The target is a DUF1062 domain-containing protein from Paenibacillaceae.

Target sequence: MSYTIQCQIVAQEPPKVEHHCQACKKSAEFYCSEKFRVNAQQKHIDVWLIYKCVYCDSTWNLPVISRVRIGGIDKNLYQKFMNNDRETAWTYAFQIERLRKLCNSVNTNIKYTTVSKPIKLESGDVTIHLVSPYKFDLRLDKLLVQVLGISRSKLYQMVEGGRIRTKPQVSIKHKIKHDVEITIKGEASNITF

Starting minibinder: MSPRDREVSVEEFLAEARRMGKSEAFLAAVRRENPNQRWSFSNRRALRRFIETHYDAYRRIYA

A model of the two together, with the target as the first chain:
Amino acid sequence: MSYTIQCQIVAQEPPKVEHHCQACKKSAEFYCSEKFRVNAQQKHIDVWLIYKCVYCDSTWNLPVISRVRIGGIDKNLYQKFMNNDRETAWTYAFQIERLRKLCNSVNTNIKYTTVSKPIKLESGDVTIHLVSPYKFDLRLDKLLVQVLGISRSKLYQMVEGGRIRTKPQVSIKHKIKHDVEITIKGEASNITF
Amino acid sequence: MSPRDREVSVEEFLAEARRMGKSEAFLAAVRRENPNQRWSFSNRRALRRFIETHYDAYRRIYA
Repeated sequence: MSYTIQCQIVAQEPPKVEHHCQACKKSAEFYCSEKFRVNAQQKHIDVWLIYKCVYCDSTWNLPVISRVRIGGIDKNLYQKFMNNDRETAWTYAFQIERLRKLCNSVNTNIKYTTVSKPIKLESGDVTIHLVSPYKFDLRLDKLLVQVLGISRSKLYQMVEGGRIRTKPQVSIKHKIKHDVEITIKGEASNITF
Repeated sequence: MSPRDREVSVEEFLAEARRMGKSEAFLAAVRRENPNQRWSFSNRRALRRFIETHYDAYRRIYA
């Protein structure tokens, strides 16, 4: 028997960044406030995503849109900035490569949880669709240990035994940034991949 | 851990989610899926935002 489930990966918060803090007079960690600053002057729009120092709450503004003519911005997007739309803020906050160009560093050790229906390997083969709305580095072995409720030792035994296949093909020991399909042969199966 | 963070247990998460009016089915799913989980949040607003994000994922999965 086989079945398919979806597993949603839910990040707890956007990545923190390291940037100089004027008030602390040193490099410090900043968190995303999920709020925008919007300035519309001289027919141009500037938008920043507001970051705060974890120690003193001093502000650092991440540039999002710089000197764009009012007619050059999507009206719905502009309203999302004005309303501090969380999904919009997270979209920019998860642009890790861009953040690396603007900050001293980006903390890519992002805490997350998973949401899925229970997985029962004794009930048959399972295909898991891992879906992450925001792209960040995920240790696939750690994720599978959590989702399957098994030890790391057991997981690697299953890999060695040819019981796990991924699509696209990736090493279970590597970090992934994309949606992945994982097929696992159930405990009653004598067939391997 | 940031100096503003405080640790939140599953039971604290569930208590806050219940105060936010989340269904008992959601609470049961969270407990089942996260029996020993501890989270870190800088304040109650961050906890509430995460509860809403978790609930949105729950609805998508159990719809």

All structures and binding outcomes here are computed, not measured.

## Mutant 1

The starting design is the first reference, and this mutant changes isoleucine 61 to tyrosine and tyrosine 62 to phenylalanine, both in the binder's third helix. Ile61 rests against the target's Gln6, Gln8, Val115 and Ser116, while Tyr62 hydrogen-bonds to the Ser116 backbone and touches Lys117.

Together, the mutations are predicted to make the binder much less sticky. No reliable pose emerges. Crowding at 61 or the missing hydroxyl at 62 could be responsible.

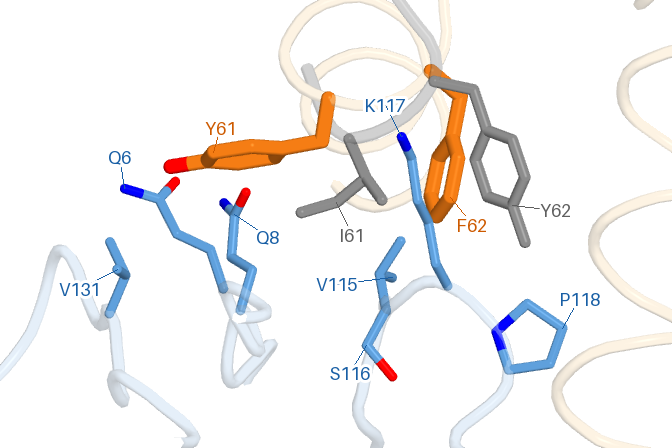
Isoleucine 61 to tyrosine and tyrosine 62 to phenylalanine (old side chains gray, new orange), with target Gln6, Gln8 and Val115 to Pro118 in blue. Only one of the repeated predictions is pictured each time, with dashes for its possible hydrogen bonds; some don't hold up in repeat predictions, and the text doesn't count them.

## Mutant 2

Mutating tyrosine 62 to leucine replaces the ring beside the target's Ser116 and Lys117.

With leucine installed, the binder is expected to prove far inferior. Its placement is uncertain, but leucine's lack of both ring and hydroxyl may explain the loss.

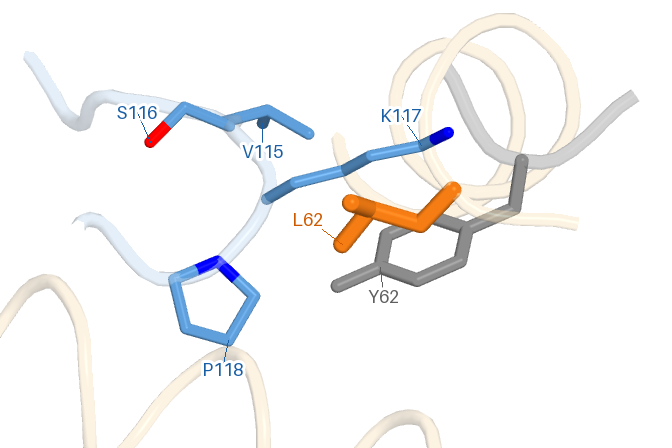
Tyrosine 62 to leucine, beside target Val115 to Pro118.

## Mutant 3

Earlier in the same helix, histidine 54 to glutamate alters a residue that leans on the target's Val115.

The mutant's predicted grip is far looser, with no dependable pose. A charge is probably costly beside this nonpolar side chain.

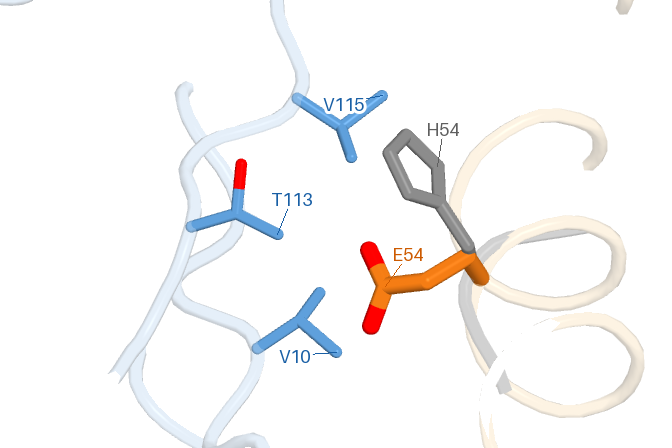
Histidine 54 to glutamate, overlaid on the reference pose, with target Val10, Thr113 and Val115.

## Mutant 4

Alanine 57 to isoleucine enlarges a small helix residue lying against the target's Gln8 and Val115.

In the models, this appears to compromise binding. Ile57 also reaches Val10, but the binder's Thr53 loses Val10 and its hydrogen bond to Arg86, and Ile61 leaves Gln6. Despite some new contacts farther away, the extra bulk seems to unseat the helix.

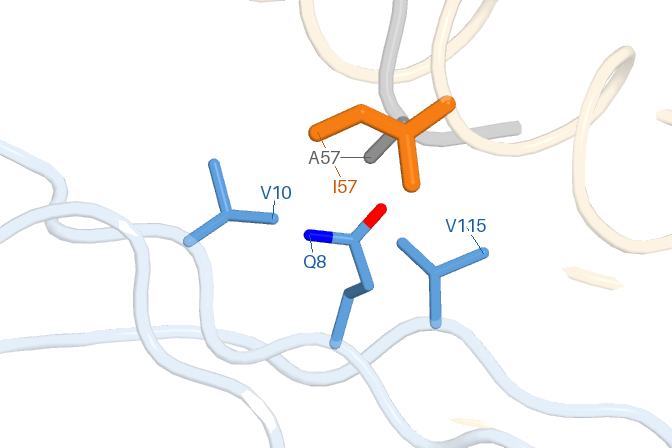
Alanine 57 to isoleucine, with target Gln8, Val10 and Val115.

## Mutant 5

Isoleucine 61 to glutamate puts an acid where the binder meets the target's Gln6, Gln8, Val115 and Ser116.

The mutation renders the modelled binder far less sticky, and its position cannot be trusted. Shielding a carboxylate from water against Val115 is likely unfavorable.

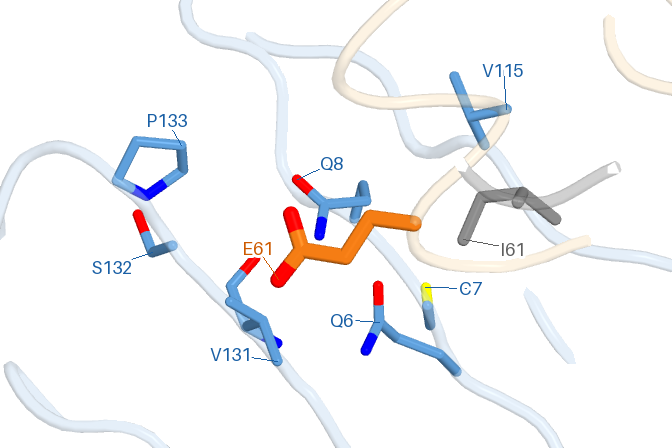
Isoleucine 61 to glutamate, overlaid on the reference pose, near target Gln6, Gln8 and Val115.

## Mutant 6

Arginine 4 to phenylalanine is paired with tyrosine 62 to phenylalanine. In the binder's N-terminal loop, Arg4 forms a salt bridge with the target's Asp57, hydrogen-bonds to Tyr31 and touches Val54. Tyr62 bonds to the Ser116 backbone.

With both installed, the binder is predicted to be inferior. Phe4 lies on Val54 and Tyr55, and Phe62 on Ser116 and Lys117. Both positions give up polar bonds, so either could account for the decline.

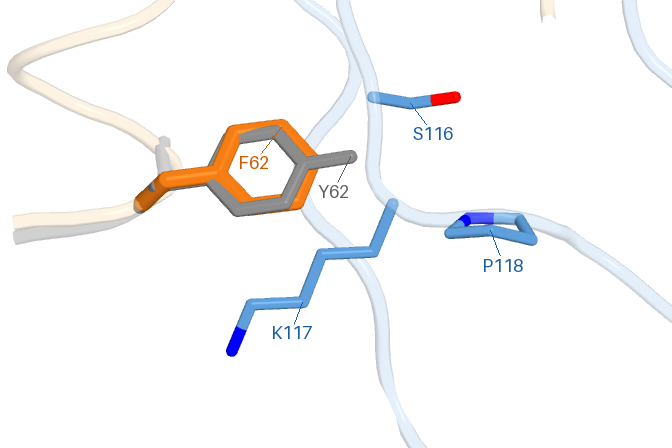
Tyrosine 62 to phenylalanine, with target Ser116, Lys117 and Pro118.

## Mutant 7

Tyrosine 62 to glutamine exchanges the aromatic partner of the target's Ser116 and Lys117 for a flexible amide.

The computed grip is looser than before, and the pose is doubtful. Being able to hydrogen-bond is apparently insufficient without tyrosine's reach or flat surface.

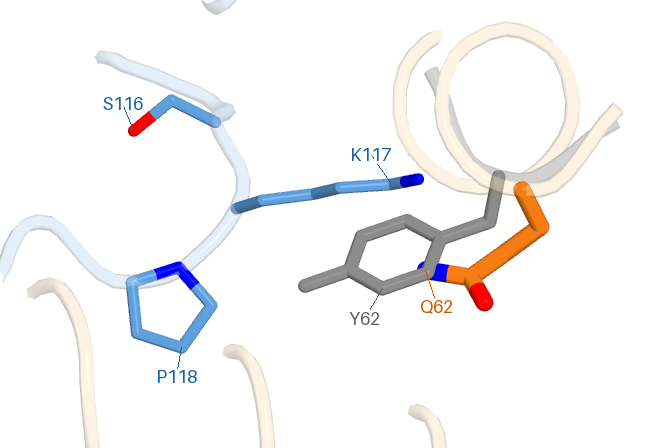
Tyrosine 62 to glutamine, with target Ser116, Lys117 and Pro118.

## Mutant 8

Histidine 54 to leucine makes the helix residue facing the target's Val115 fully nonpolar.

According to the predictions, this boosts binding, and the mutant becomes the reference. Leu54 spans Val10, Thr113 and Val115, whose methyl groups probably suit a hydrophobic partner. The binder's Trp39 and Ser40 gain hydrogen bonds to Thr113 and Lys111, respectively, while Arg4 leaves Tyr31 and Asn34 loses its bond to Thr113.

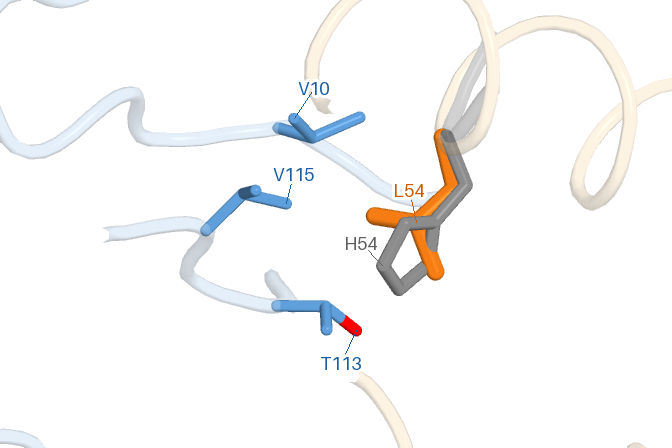
Histidine 54 to leucine, with target Val10, Thr113 and Val115.

## Mutant 9

On the Leu54 reference, isoleucine 61 to threonine shrinks the side chain touching the target's Gln6, Gln8, Val115 and Ser116.

The binder comes out about as sticky in the models, so Ile61 stays. Thr61 hydrogen-bonds to Gln8 and contacts Val115, Ser116 and Lys117, and the binder's Tyr58 now meets Val115. Threonine keeps isoleucine's branching, and its polar bond may offset the smaller surface.

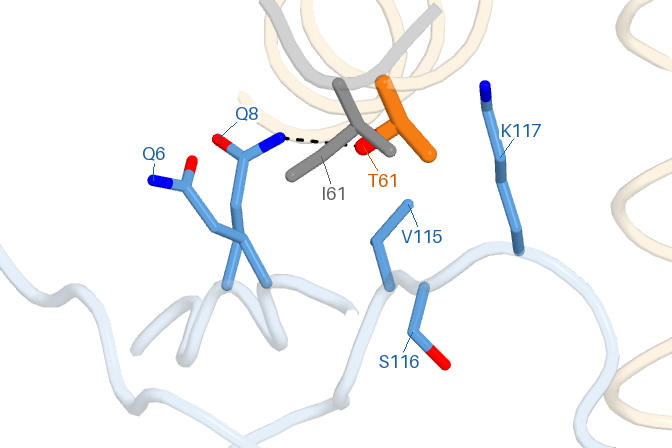
Isoleucine 61 to threonine, with target Gln6, Gln8 and Val115 to Lys117.

## Mutant 10

Serine 40 to valine, in the binder's second strand, removes a residue that hydrogen-bonds to the target's Lys111.

With valine installed, the binder is expected to be roughly equivalent, and Ser40 stays. Val40 makes a backbone hydrogen bond to Gln12 instead, which needs no particular side chain. The Lys111 bond seems dispensable.

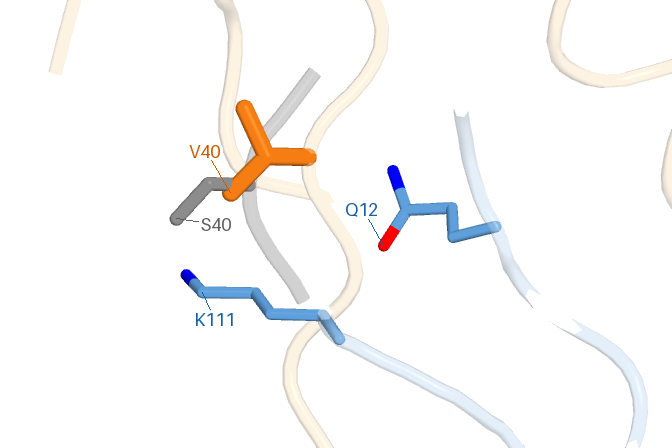
Serine 40 to valine, with target Gln12 and Lys111.

## Mutant 11

This mutant combines asparagine 34 to phenylalanine with leucine 54 to histidine. Asn34, in a binder loop, only grazes the target's Thr113, Thr114 and Gln146, whereas Leu54 covers Val10, Thr113 and Val115.

The predicted grip is looser. Phe34 settles on Thr113, but His54 keeps only Val115, and Ser40 releases Lys111. Undoing the leucine gain is the likely cause, although Phe34 may contribute.

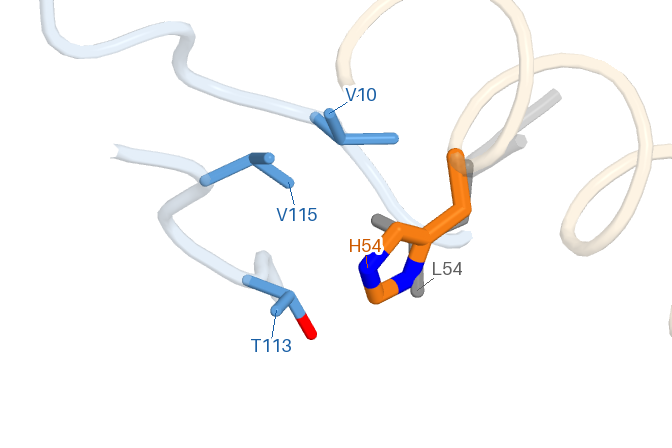
Leucine 54 to histidine, with target Val10, Thr113 and Val115.

## Mutant 12

Tyrosine 62 to aspartate puts a short acid in place of the ring that reaches the target's Ser116 and Lys117.

Computationally, this appears to weaken binding. Asp62 finds no lasting partner, even with Lys117 nearby. The binder's Ile61 loses Gln6, though Tyr58 gains Val115. Aspartate is probably too short to substitute for tyrosine.

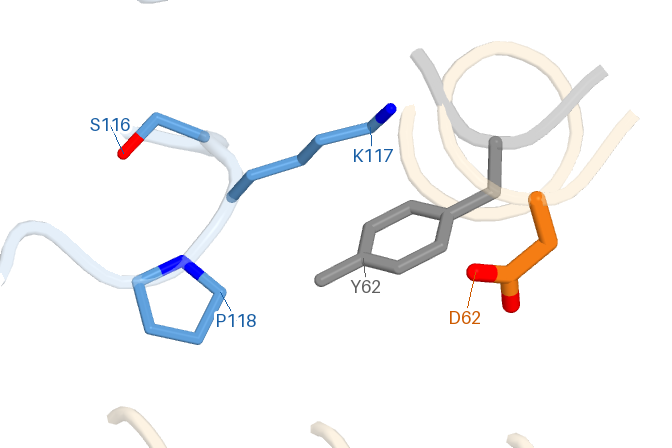
Tyrosine 62 to aspartate, with target Ser116, Lys117 and Pro118.

## Mutant 13

Arginine 45 to phenylalanine accompanies isoleucine 61 to lysine, both in the third helix. Arg45 sits near the target's similarly charged Lys35, and Ile61 contacts Gln6, Gln8, Val115 and Ser116.

The pair is predicted to leave the binder much less sticky. Phe45 makes no stable contact. Lys61 lies along Val115 to Lys117 and bonds to the Ser116 backbone, but the binder's Leu54 loses Val10 and Val115, and Tyr62 loses Lys117. The long, charged lysine may displace the helix, though its effect is not isolated.

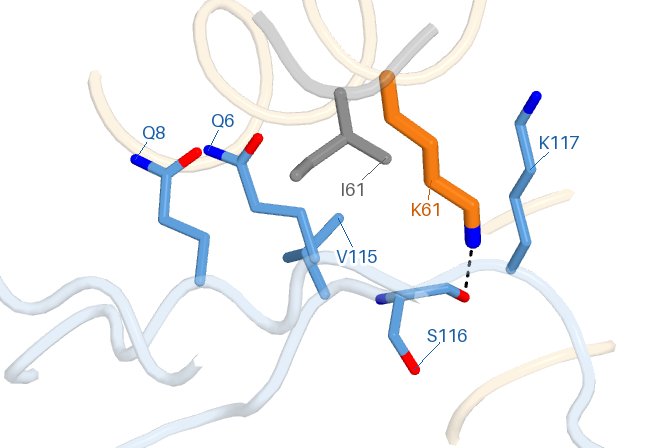
Isoleucine 61 to lysine, with target Gln6, Gln8 and Val115 to Lys117.

## Mutant 14

Asparagine 34 to isoleucine alters the loop residue that brushes the target's Thr113, Thr114 and Gln146.

With isoleucine installed, the modelled binder is about equivalent, so Asn34 stays. Ile34 hardly reaches Thr113, and the binder's Ser40 loses its Lys111 bond. This position seems too peripheral to matter much.

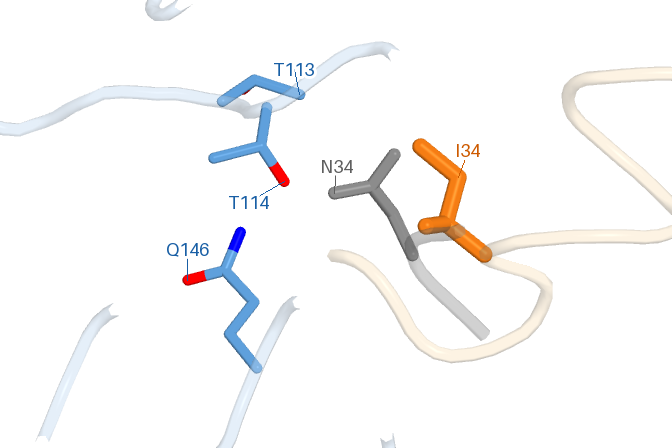
Asparagine 34 to isoleucine, with target Thr113, Thr114 and Gln146.

## Mutant 15

Arginine 4 to lysine is combined with leucine 54 to tryptophan. Arg4 touches the target's Val54 and pairs with its Asp57, while the binder's Leu54 lies across Val10, Thr113 and Val115.

The predicted grip is far tighter, and this mutant becomes the reference. Lys4 keeps Val54 without the salt bridge, and Trp54 rests on Thr113. The binder's Ser42 gains Tyr31, Pro3 leaves Val54, and Trp39 and Ser40 lose their bonds to Thr113 and Lys111.

These contacts do not explain so large a gain. The broad indole may cover the target's strand better, but neither mutation is tested alone.

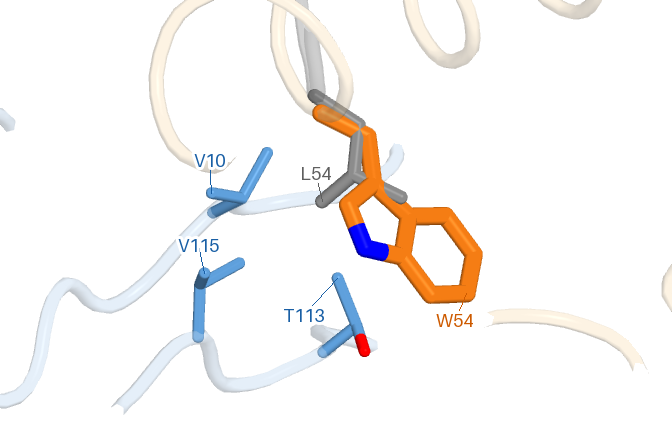
Leucine 54 to tryptophan, with target Val10, Thr113 and Val115.

## Mutant 16

On the reference carrying Lys4 and Trp54, proline 3 to phenylalanine replaces a loop residue touching the target's Tyr55.

Per the calculations, the mutation appears neutral, and Pro3 stays. Phe3 has no consistent target contact, suggesting that proline's contribution is small.

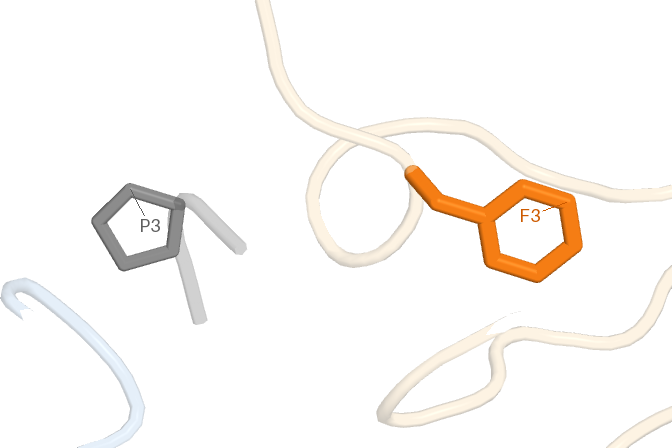
Proline 3 to phenylalanine, with the reference overlaid on the new pose and no target residue close enough to show.

## Mutant 17

Lysine 4 to phenylalanine changes the neighboring loop residue, which lies against the target's Val54.

The binder is predicted to be about as sticky as before, so Lys4 stays. Phe4 does not hold on to the target. Lysine thus seems unnecessary, which points toward Trp54 as the source of mutant 15's gain without proving it.

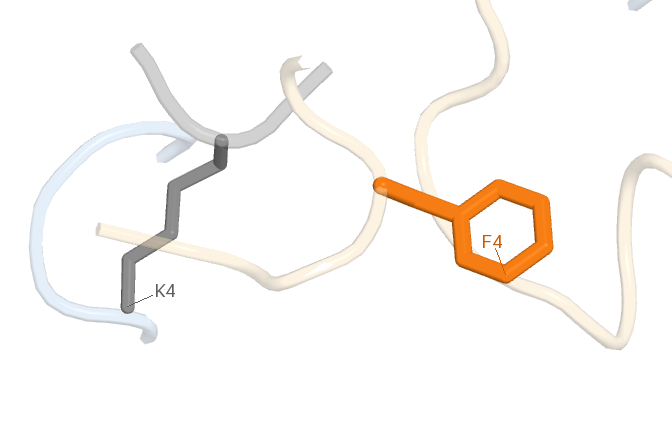
Lysine 4 to phenylalanine, with the reference overlaid on the new pose and no target residue close enough to show.

## Best design and target preferences

Mutant 15 is the best overall, with a confidently modelled interface and far stronger predicted binding than the start. Its net mutations are arginine 4 to lysine and histidine 54 to tryptophan.

Final sequence: MSPKDREVSVEEFLAEARRMGKSEAFLAAVRRENPNQRWSFSNRRALRRFIETWYDAYRRIYA

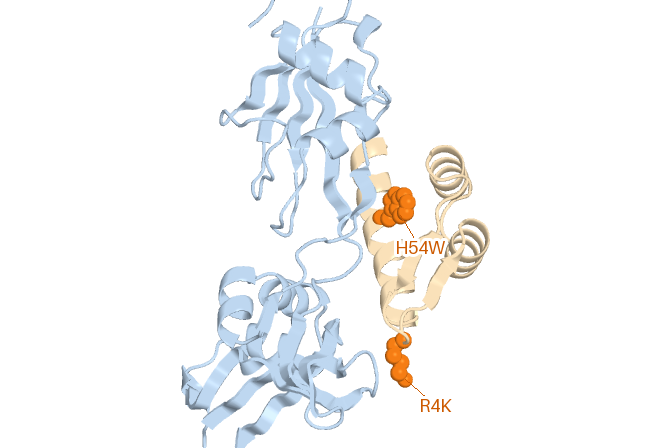
The final complex, with the target pale blue, the binder pale orange and side chains differing from the start as orange spheres.

The predictions favor a helix lying closely across the target's strands at Gln6, Gln8, Val10, Thr113 and Val115. Binder position 54 prefers a large hydrophobic side chain: leucine improves on histidine, the best design has tryptophan, and glutamate is strongly disfavored. Position 57 does better with alanine than with bulky isoleucine. Position 61 accepts branched, uncharged isoleucine or threonine, whereas every mutant with a charge or ring there fares badly. Position 62 favors tyrosine, whose ring and hydroxyl suit Lys117 and the Ser116 backbone.

The binder's Phe50, against Val10 to Gln12 and Thr113, and Phe41, against Gln12, also support the modelled interface but are untested. Positions 3, 4, 34 and 40 tolerate individual hydrophobic replacements without benefit. Above all, the predictions favor nonpolar coverage at 54 while avoiding charge at 54 or 61, bulk at 57 and the loss of Tyr62.